# Reshaping a minibinder for a Legionella protein

The target is the Legionella macrophage killing protein with similarity to conjugation protein, or possibly one domain of it: MNRRLTLSLSFILSLFISINTHAADDDNKVIQWTQNTLVTTLSVSYQENPDYYQFIQSCYTYNARTALHDFLGGKMDIIKSRQLTLHPQLKGPAKILESGVINNSNFFDGVQWWRITQVIWIPELNRTVEFAVTVLETTQKTYLIQALDMKLY

The starting design is a 91-residue minibinder: QFKLFLFDDDDEYSFYDYRKVEIEQIISSEKATSEESIKKLKKMLKYLAKHIKNPELKAKIKKFLRKLLKNGVKNEEIRKILQEALKKLEQ

The site spans a target sheet bearing Ile102, Trp113 and Leu136, a loop carrying Phe107 and Phe108, a turn at Thr139 and Gln140, and a patch from Thr61 to Arg65. The binder meets it mainly through its N-terminal loop and first helix.

All structures and binding effects here are computed, not measured. Each trial makes one or more replacements in the running best.

## Trial 1: Lys40→Arg

When Lys40→Arg is modeled, the complex is destabilized. Lys40, in the binder's second helix, only grazes target Thr139. The arginine variant keeps the charge but cannot be placed reliably, so the cause is unclear. The starting design stays.

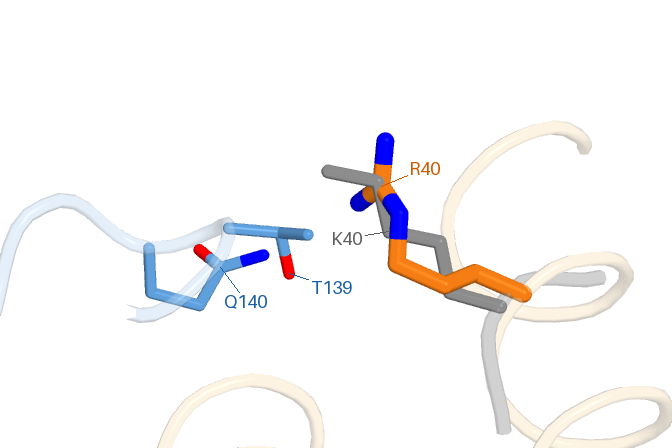
Lys40→Arg near target Thr139 and Gln140, with the old side chain gray, the new one orange and target residues blue. Each close-up shows one of several predicted models, with close polar atoms joined by dashes; the text counts only contacts that most of the models share.

## Trial 2: Gln25→Ala

When Gln25→Ala is introduced into the running best, predicted binding improves. In the first helix, Gln25 lies against target Gln140 and Thr142, hydrogen-bonding to the latter. Alanine touches only Gln140, and binder Glu22 stops packing against target Thr139. Alanine's preference for helices may outweigh these losses. The replacement is kept.

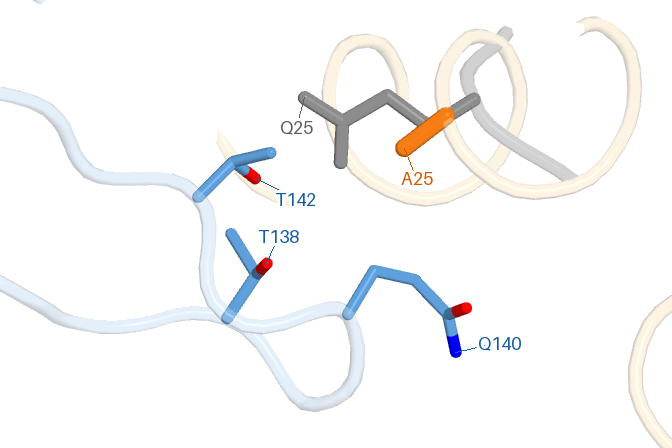
Gln25→Ala beside target Thr138, Gln140 and Thr142.

## Trial 3: Ser37→Asp, His51→Phe and Ile52→Phe

In the presence of Ser37→Asp, His51→Phe and Ile52→Phe, modeled binding appears enhanced. None of these second-helix positions touches the target steadily beforehand, and afterward only Phe51 does, meeting target Phe107. That aromatic pairing may contribute, but its effect is not isolated. All three carry forward.

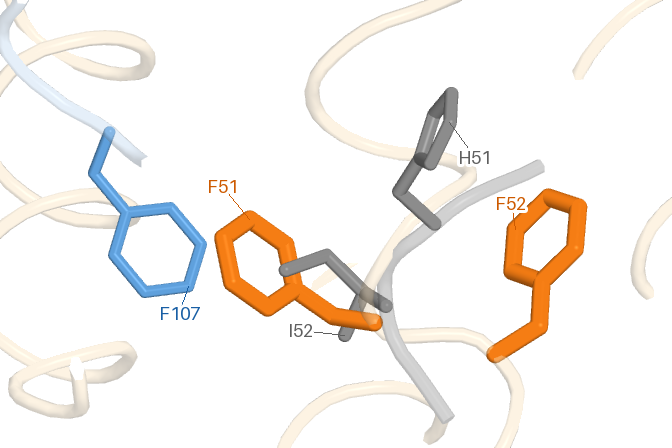
His51→Phe and Ile52→Phe near target Phe107, with the old binder laid onto the new pose.

## Trial 4: Phe5→Arg

Here Phe5→Arg keeps predicted binding about steady. In the binder's loop, Phe5 rests against target Asn63 and Ala147. Arginine instead forms a salt bridge with target Asp149 but approaches the positive Arg115, so attraction and repulsion may cancel. Phe5 stays.

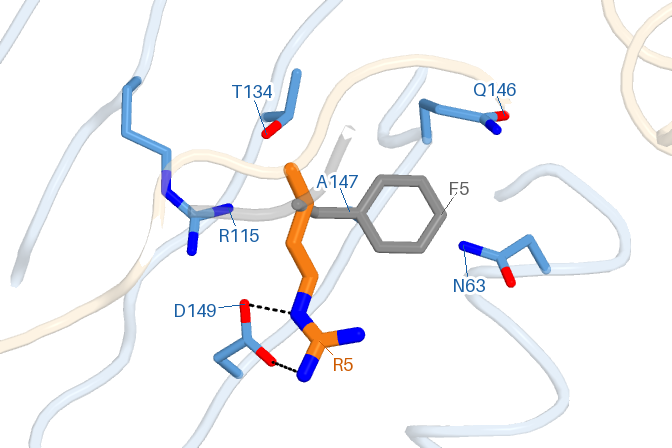
Phe5→Arg among target Asn63, Arg115, Ala147 and Asp149.

## Trial 5: Glu22→Asn

When Glu22→Asn is modeled, the complex is greatly destabilized. From the first helix, both residues contact target Thr138 and hydrogen-bond to Thr139. Elsewhere, target Phe107 loses binder Glu12 and gains a backbone hydrogen bond from binder Arg19. These contacts do not explain so large a drop, though glutamate's length or charge may matter. Glu22 stays.

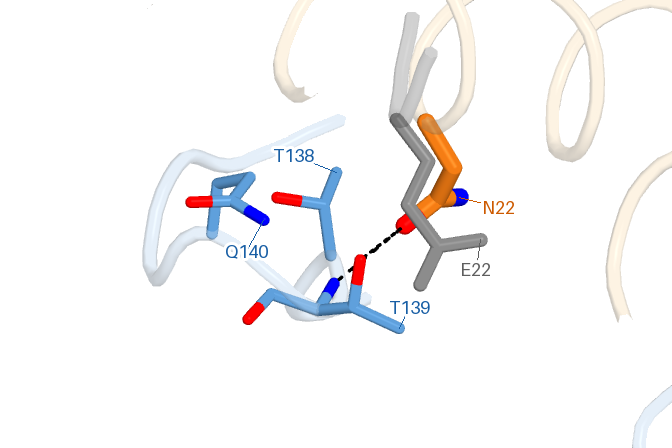
Glu22→Asn beside target Thr138, Thr139 and Gln140.

## Trial 6: Phe7→Pro

When Phe7→Pro enters the running best, computed binding improves. Both loop residues sit against target Ile102, Phe108, Leu136 and Gln146. With proline, binder Lys3 gains a salt bridge to target Glu98 and binder Phe5 settles onto target Trp113 and Arg115, although binder Glu12 leaves target Phe107. Proline restricts the backbone and may hold the loop in a shape that suits the sheet. It is kept.

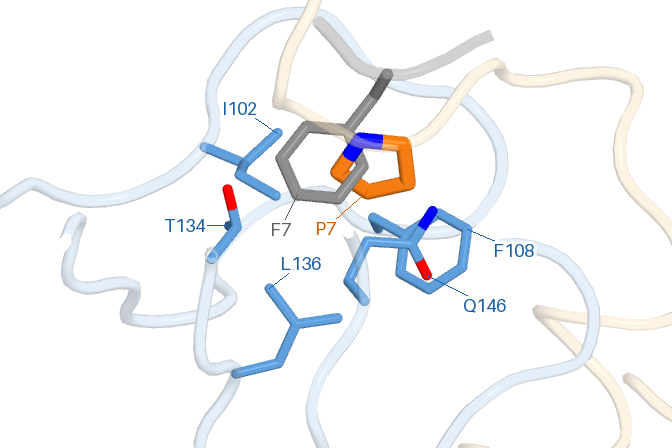
Phe7→Pro among target Ile102, Phe108, Leu136 and Gln146.

## Trial 7: Ser14→Asp

With Ser14→Asp present, modeled binding appears diminished. Ser14, in the first helix, touches target Thr61 and hydrogen-bonds to the Asn63 backbone. Aspartate adds hydrogen bonds to target Thr61, Gln146 and the Tyr62 backbone, but binder Lys3 and Phe5 lose their newly gained contacts. Shielding a charge from water may also cost more than the added bonds repay. Ser14 stays.

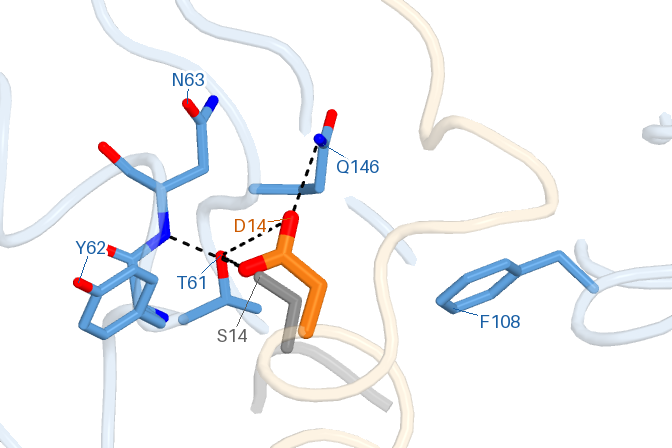
Ser14→Asp near target Thr61, Tyr62, Asn63 and Gln146.

## Trial 8: Phe15→Met and Tyr47→Lys

Here Phe15→Met and Tyr47→Lys together raise predicted binding. In the first helix, methionine preserves phenylalanine's contacts with target Phe107 and Phe108, while second-helix position 47 has no lasting contact either way. Binder Tyr18 trades packing against target Glu137 for Phe107 and Leu144, and binder Arg19 also reaches Phe107. Flexible methionine may let its neighbors fit better, but either replacement could be responsible. Both carry forward.

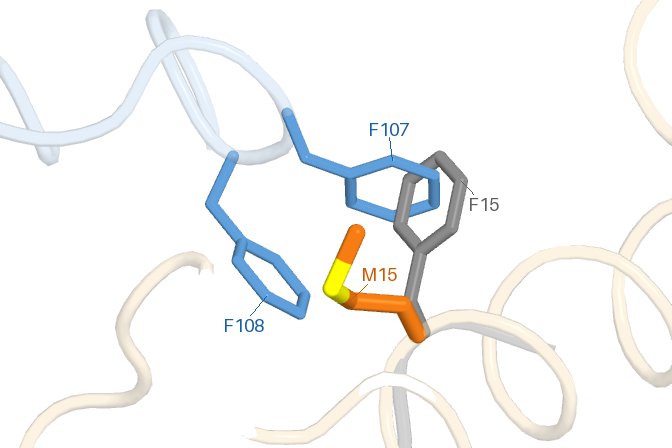
Phe15→Met beside target Phe107 and Phe108.

## Trial 9: Phe2→Ile

When Phe2→Ile is modeled, the complex is essentially unaffected. Neither residue, near the binder's N-terminus, holds a consistent target contact, which probably explains the indifference. Phe2 stays.

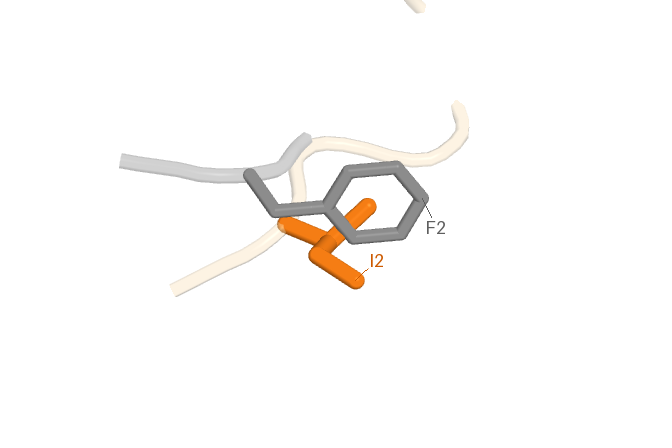
Phe2→Ile, with no target residue close enough to draw.

## Trial 10: Pro7→Ile

When Pro7→Ile is introduced, predicted binding weakens. Isoleucine still touches target Ile102, Phe108 and Gln146 but misses Leu136. Binder Phe5 and Leu6 leave target Trp113, and Phe5 loses its backbone hydrogen bond to target Thr134. This suggests that loop shape matters more here than hydrophobic bulk. Pro7 stays.

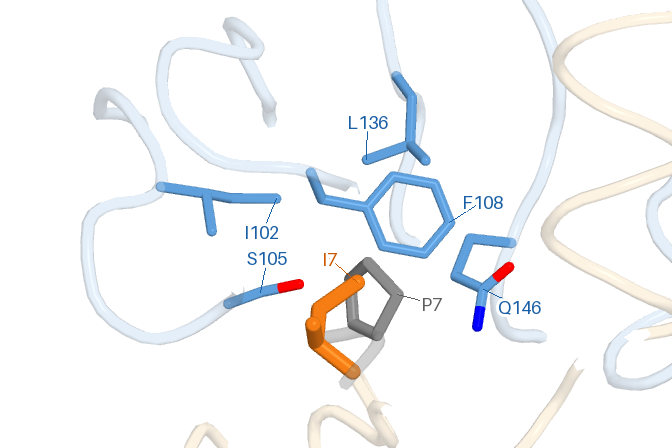
Pro7→Ile among target Ile102, Phe108, Leu136 and Gln146.

## Trial 11: Phe5→Ala and Leu48→Met

In the presence of Phe5→Ala and Leu48→Met, computed binding appears diminished. Binder Phe5 covers target Trp113, Arg115 and Thr134, whereas alanine only brushes the sheet. Second-helix position 48 has no steady target contact before or after. Losing the ring is the likelier cause, though it is not tested alone. Neither replacement is kept.

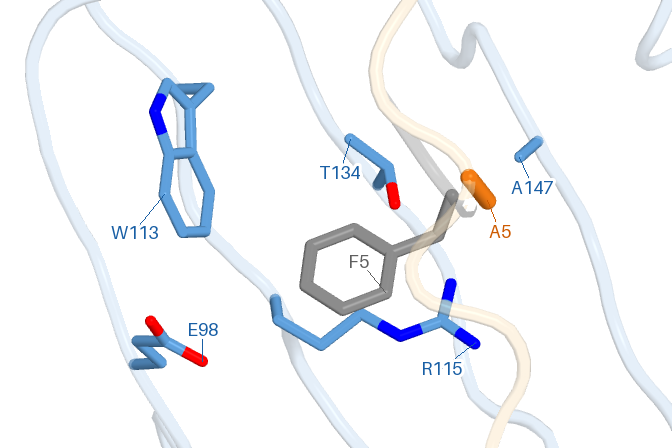
Phe5→Ala near target Trp113, Arg115 and Thr134.

## Trial 12: Tyr13→Glu

Here Tyr13→Glu sharply lowers predicted binding. Both first-helix residues touch target Tyr62, but a carboxylate is probably a poor substitute for a ring against that aromatic surface. Binder Glu22 and Lys50 also stop packing against target Thr139 and Phe107, respectively. Tyr13 stays.

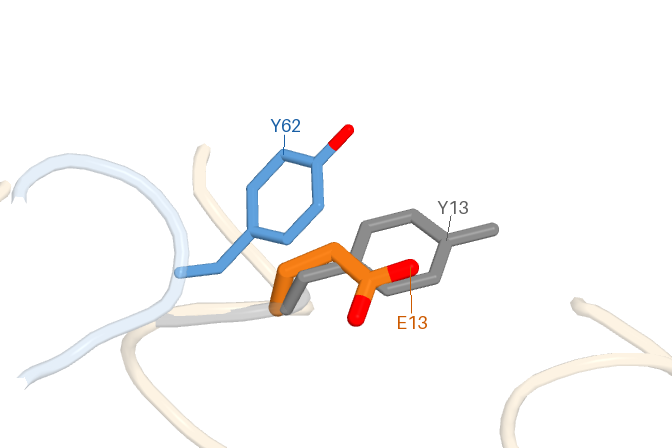
Tyr13→Glu beside target Tyr62.

## Trial 13: Tyr18→Asp

When Tyr18→Asp is modeled, the complex is greatly destabilized. From the first helix, Tyr18 nestles among target Phe107, Phe108, Val111, Leu136, Thr138 and Leu144 and hydrogen-bonds to the Glu137 backbone. Aspartate would presumably underfill this largely hydrophobic pocket and bury a charge, but the variant's pose is too uncertain to confirm that. Tyr18 stays.

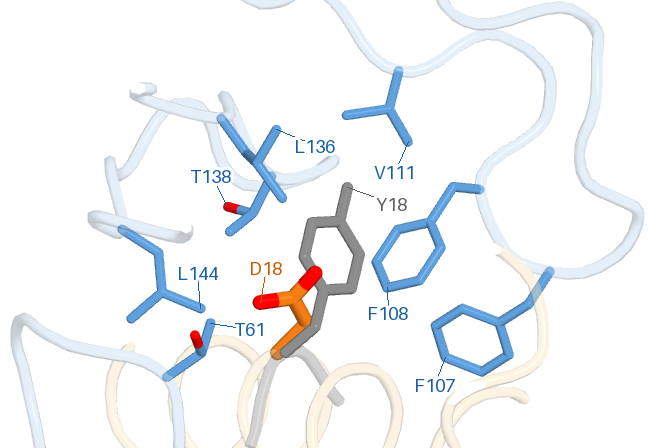
Tyr18→Asp laid onto the earlier design's pose, among target Phe107, Phe108, Val111, Leu136 and Leu144.

## Trial 14: Leu6→Asn and Lys40→Tyr

When Leu6→Asn and Lys40→Tyr enter the running best, predicted binding weakens. Binder Tyr40 gains packing and a hydrogen bond with target Thr139, but Asn6 gives up leucine's contact with target Trp113. The binder shifts, its Phe5 and Pro7 leaving target Arg115 and Phe108, respectively. The loop's losses may outweigh the helix's gain. Neither replacement is kept.

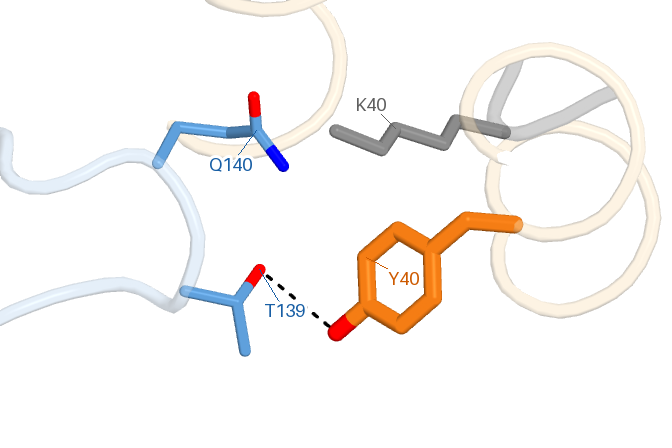
Lys40→Tyr near target Thr139 and Gln140.

## Trial 15: Leu6→Phe and Asp11→Thr

With Leu6→Phe and Asp11→Thr in the binder's loop, modeled binding appears greatly diminished. Position 6 loses target Trp113, while position 11 goes from skimming target Tyr62 and Asn63 to touching Phe108. The pose moves, separating binder Phe5 from target Trp113 and binder Pro7 from target Ile102. Either replacement could disturb the loop, and both are dropped.

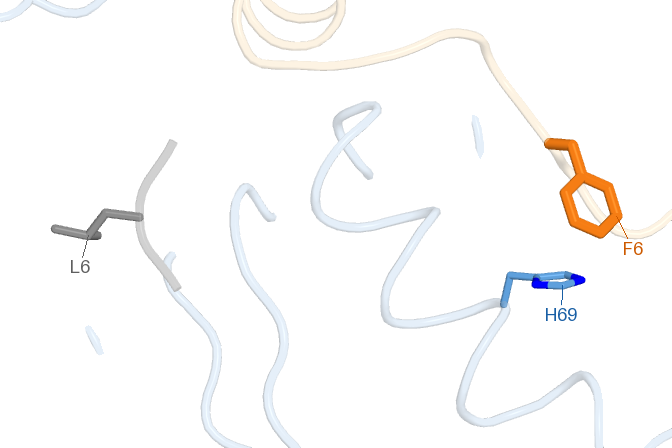
Leu6→Phe near target His69, with the old binder laid onto the new pose.

## Trial 16: Leu6→Trp and Lys20→Gln

Here Leu6→Trp and Lys20→Gln sharply lower computed binding. Tryptophan reaches target Ile102 as well as Trp113, but binder Phe5 loses Trp113 and its backbone bond to target Thr134. First-helix position 20 loses a faint contact with target Gln57. The larger ring may crowd its neighbor, though the lost charge could also matter. Neither is kept.

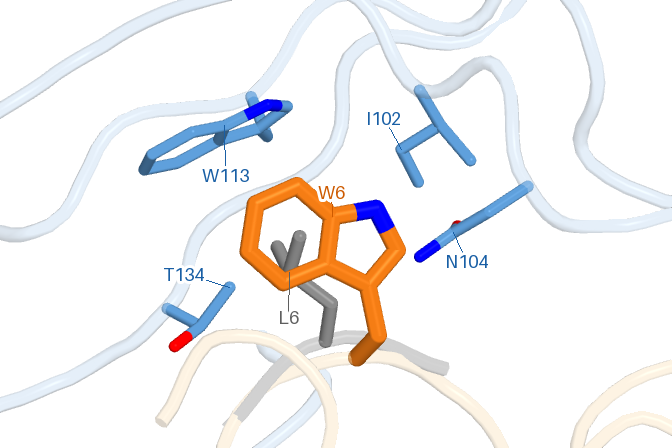
Leu6→Trp among target Ile102, Asn104, Trp113 and Thr134.

## Trial 17: Met15→Ser

When Met15→Ser is modeled, the complex is destabilized. Serine still touches target Phe107 and Phe108, but binder Tyr18 and Arg19 no longer pack against Phe107. A small polar side chain probably supports this hydrophobic cluster less well. Met15 stays.

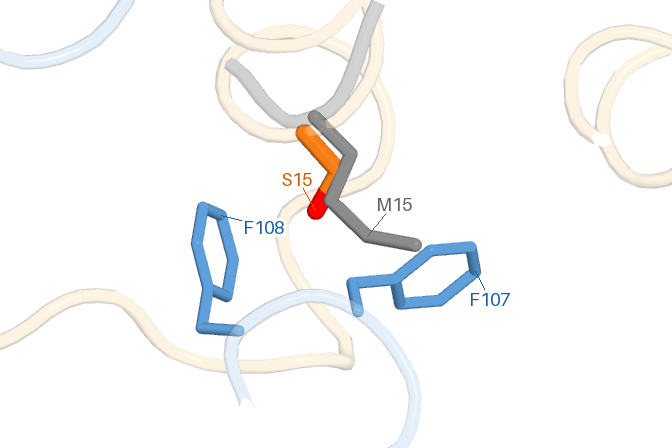
Met15→Ser beside target Phe107 and Phe108.

## Trial 18: Asp11→Ser, Lys20→His and Phe51→Trp

When Asp11→Ser, Lys20→His and Phe51→Trp are introduced, predicted binding weakens greatly. Binder positions 11 and 20 have marginal contacts at most, before or after, and Trp51 only grazes target Phe107, where phenylalanine packs. Binder Phe5 leaves target Trp113 and Arg115, and binder Asp9 loses its hydrogen bond to target Ser105. The replacements' effects cannot be separated, and none is kept.

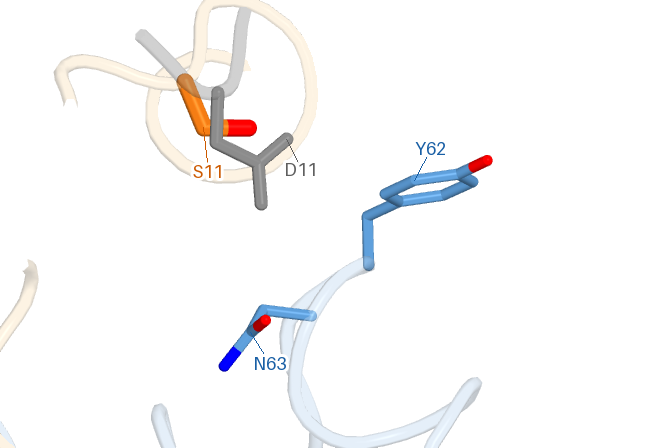
Asp11→Ser near target Tyr62 and Asn63.

## The resulting design

The overall best is the design from trial 8: QFKLFLPDDDDEYSMYDYRKVEIEAIISSEKATSEEDIKKLKKMLKKLAKFFKNPELKAKIKKFLRKLLKNGVKNEEIRKILQEALKKLEQ

It carries Phe7→Pro, Phe15→Met, Gln25→Ala, Ser37→Asp, Tyr47→Lys, His51→Phe and Ile52→Phe. Its interface is modeled with confidence, and it is predicted to bind far better than the start.

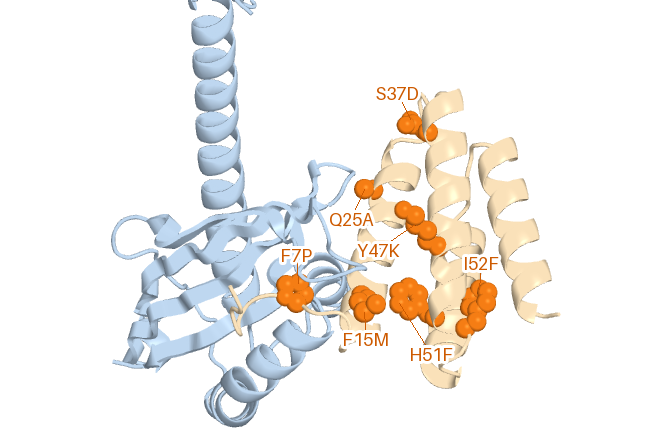
The final complex, with the target pale blue, the binder pale orange and side chains that differ from the start as orange spheres.

## What this target wants

The predictions favor hydrophobic cover around target Phe107 and Phe108: binder Tyr18 in the pocket, a sizable nonpolar residue such as Met15 beside it, and possibly Phe51 at the edge. Along the binder's first helix, they also favor aromatic Tyr13, small uncharged Ser14 and Ala25, and glutamate at 22. Binder Asp17 forms a salt bridge with target Arg65, though its importance is untested.

In the binder's loop, the models prefer proline at 7, which seems to position Phe5 and Leu6 on target Trp113. They disfavor acidic residues at binder positions 13, 14 and 18, and every variant that replaces Leu6, although each of those includes another change. Added hydrogen bonds or larger rings bring no predicted gain when the loop loses its seat on the target's sheet.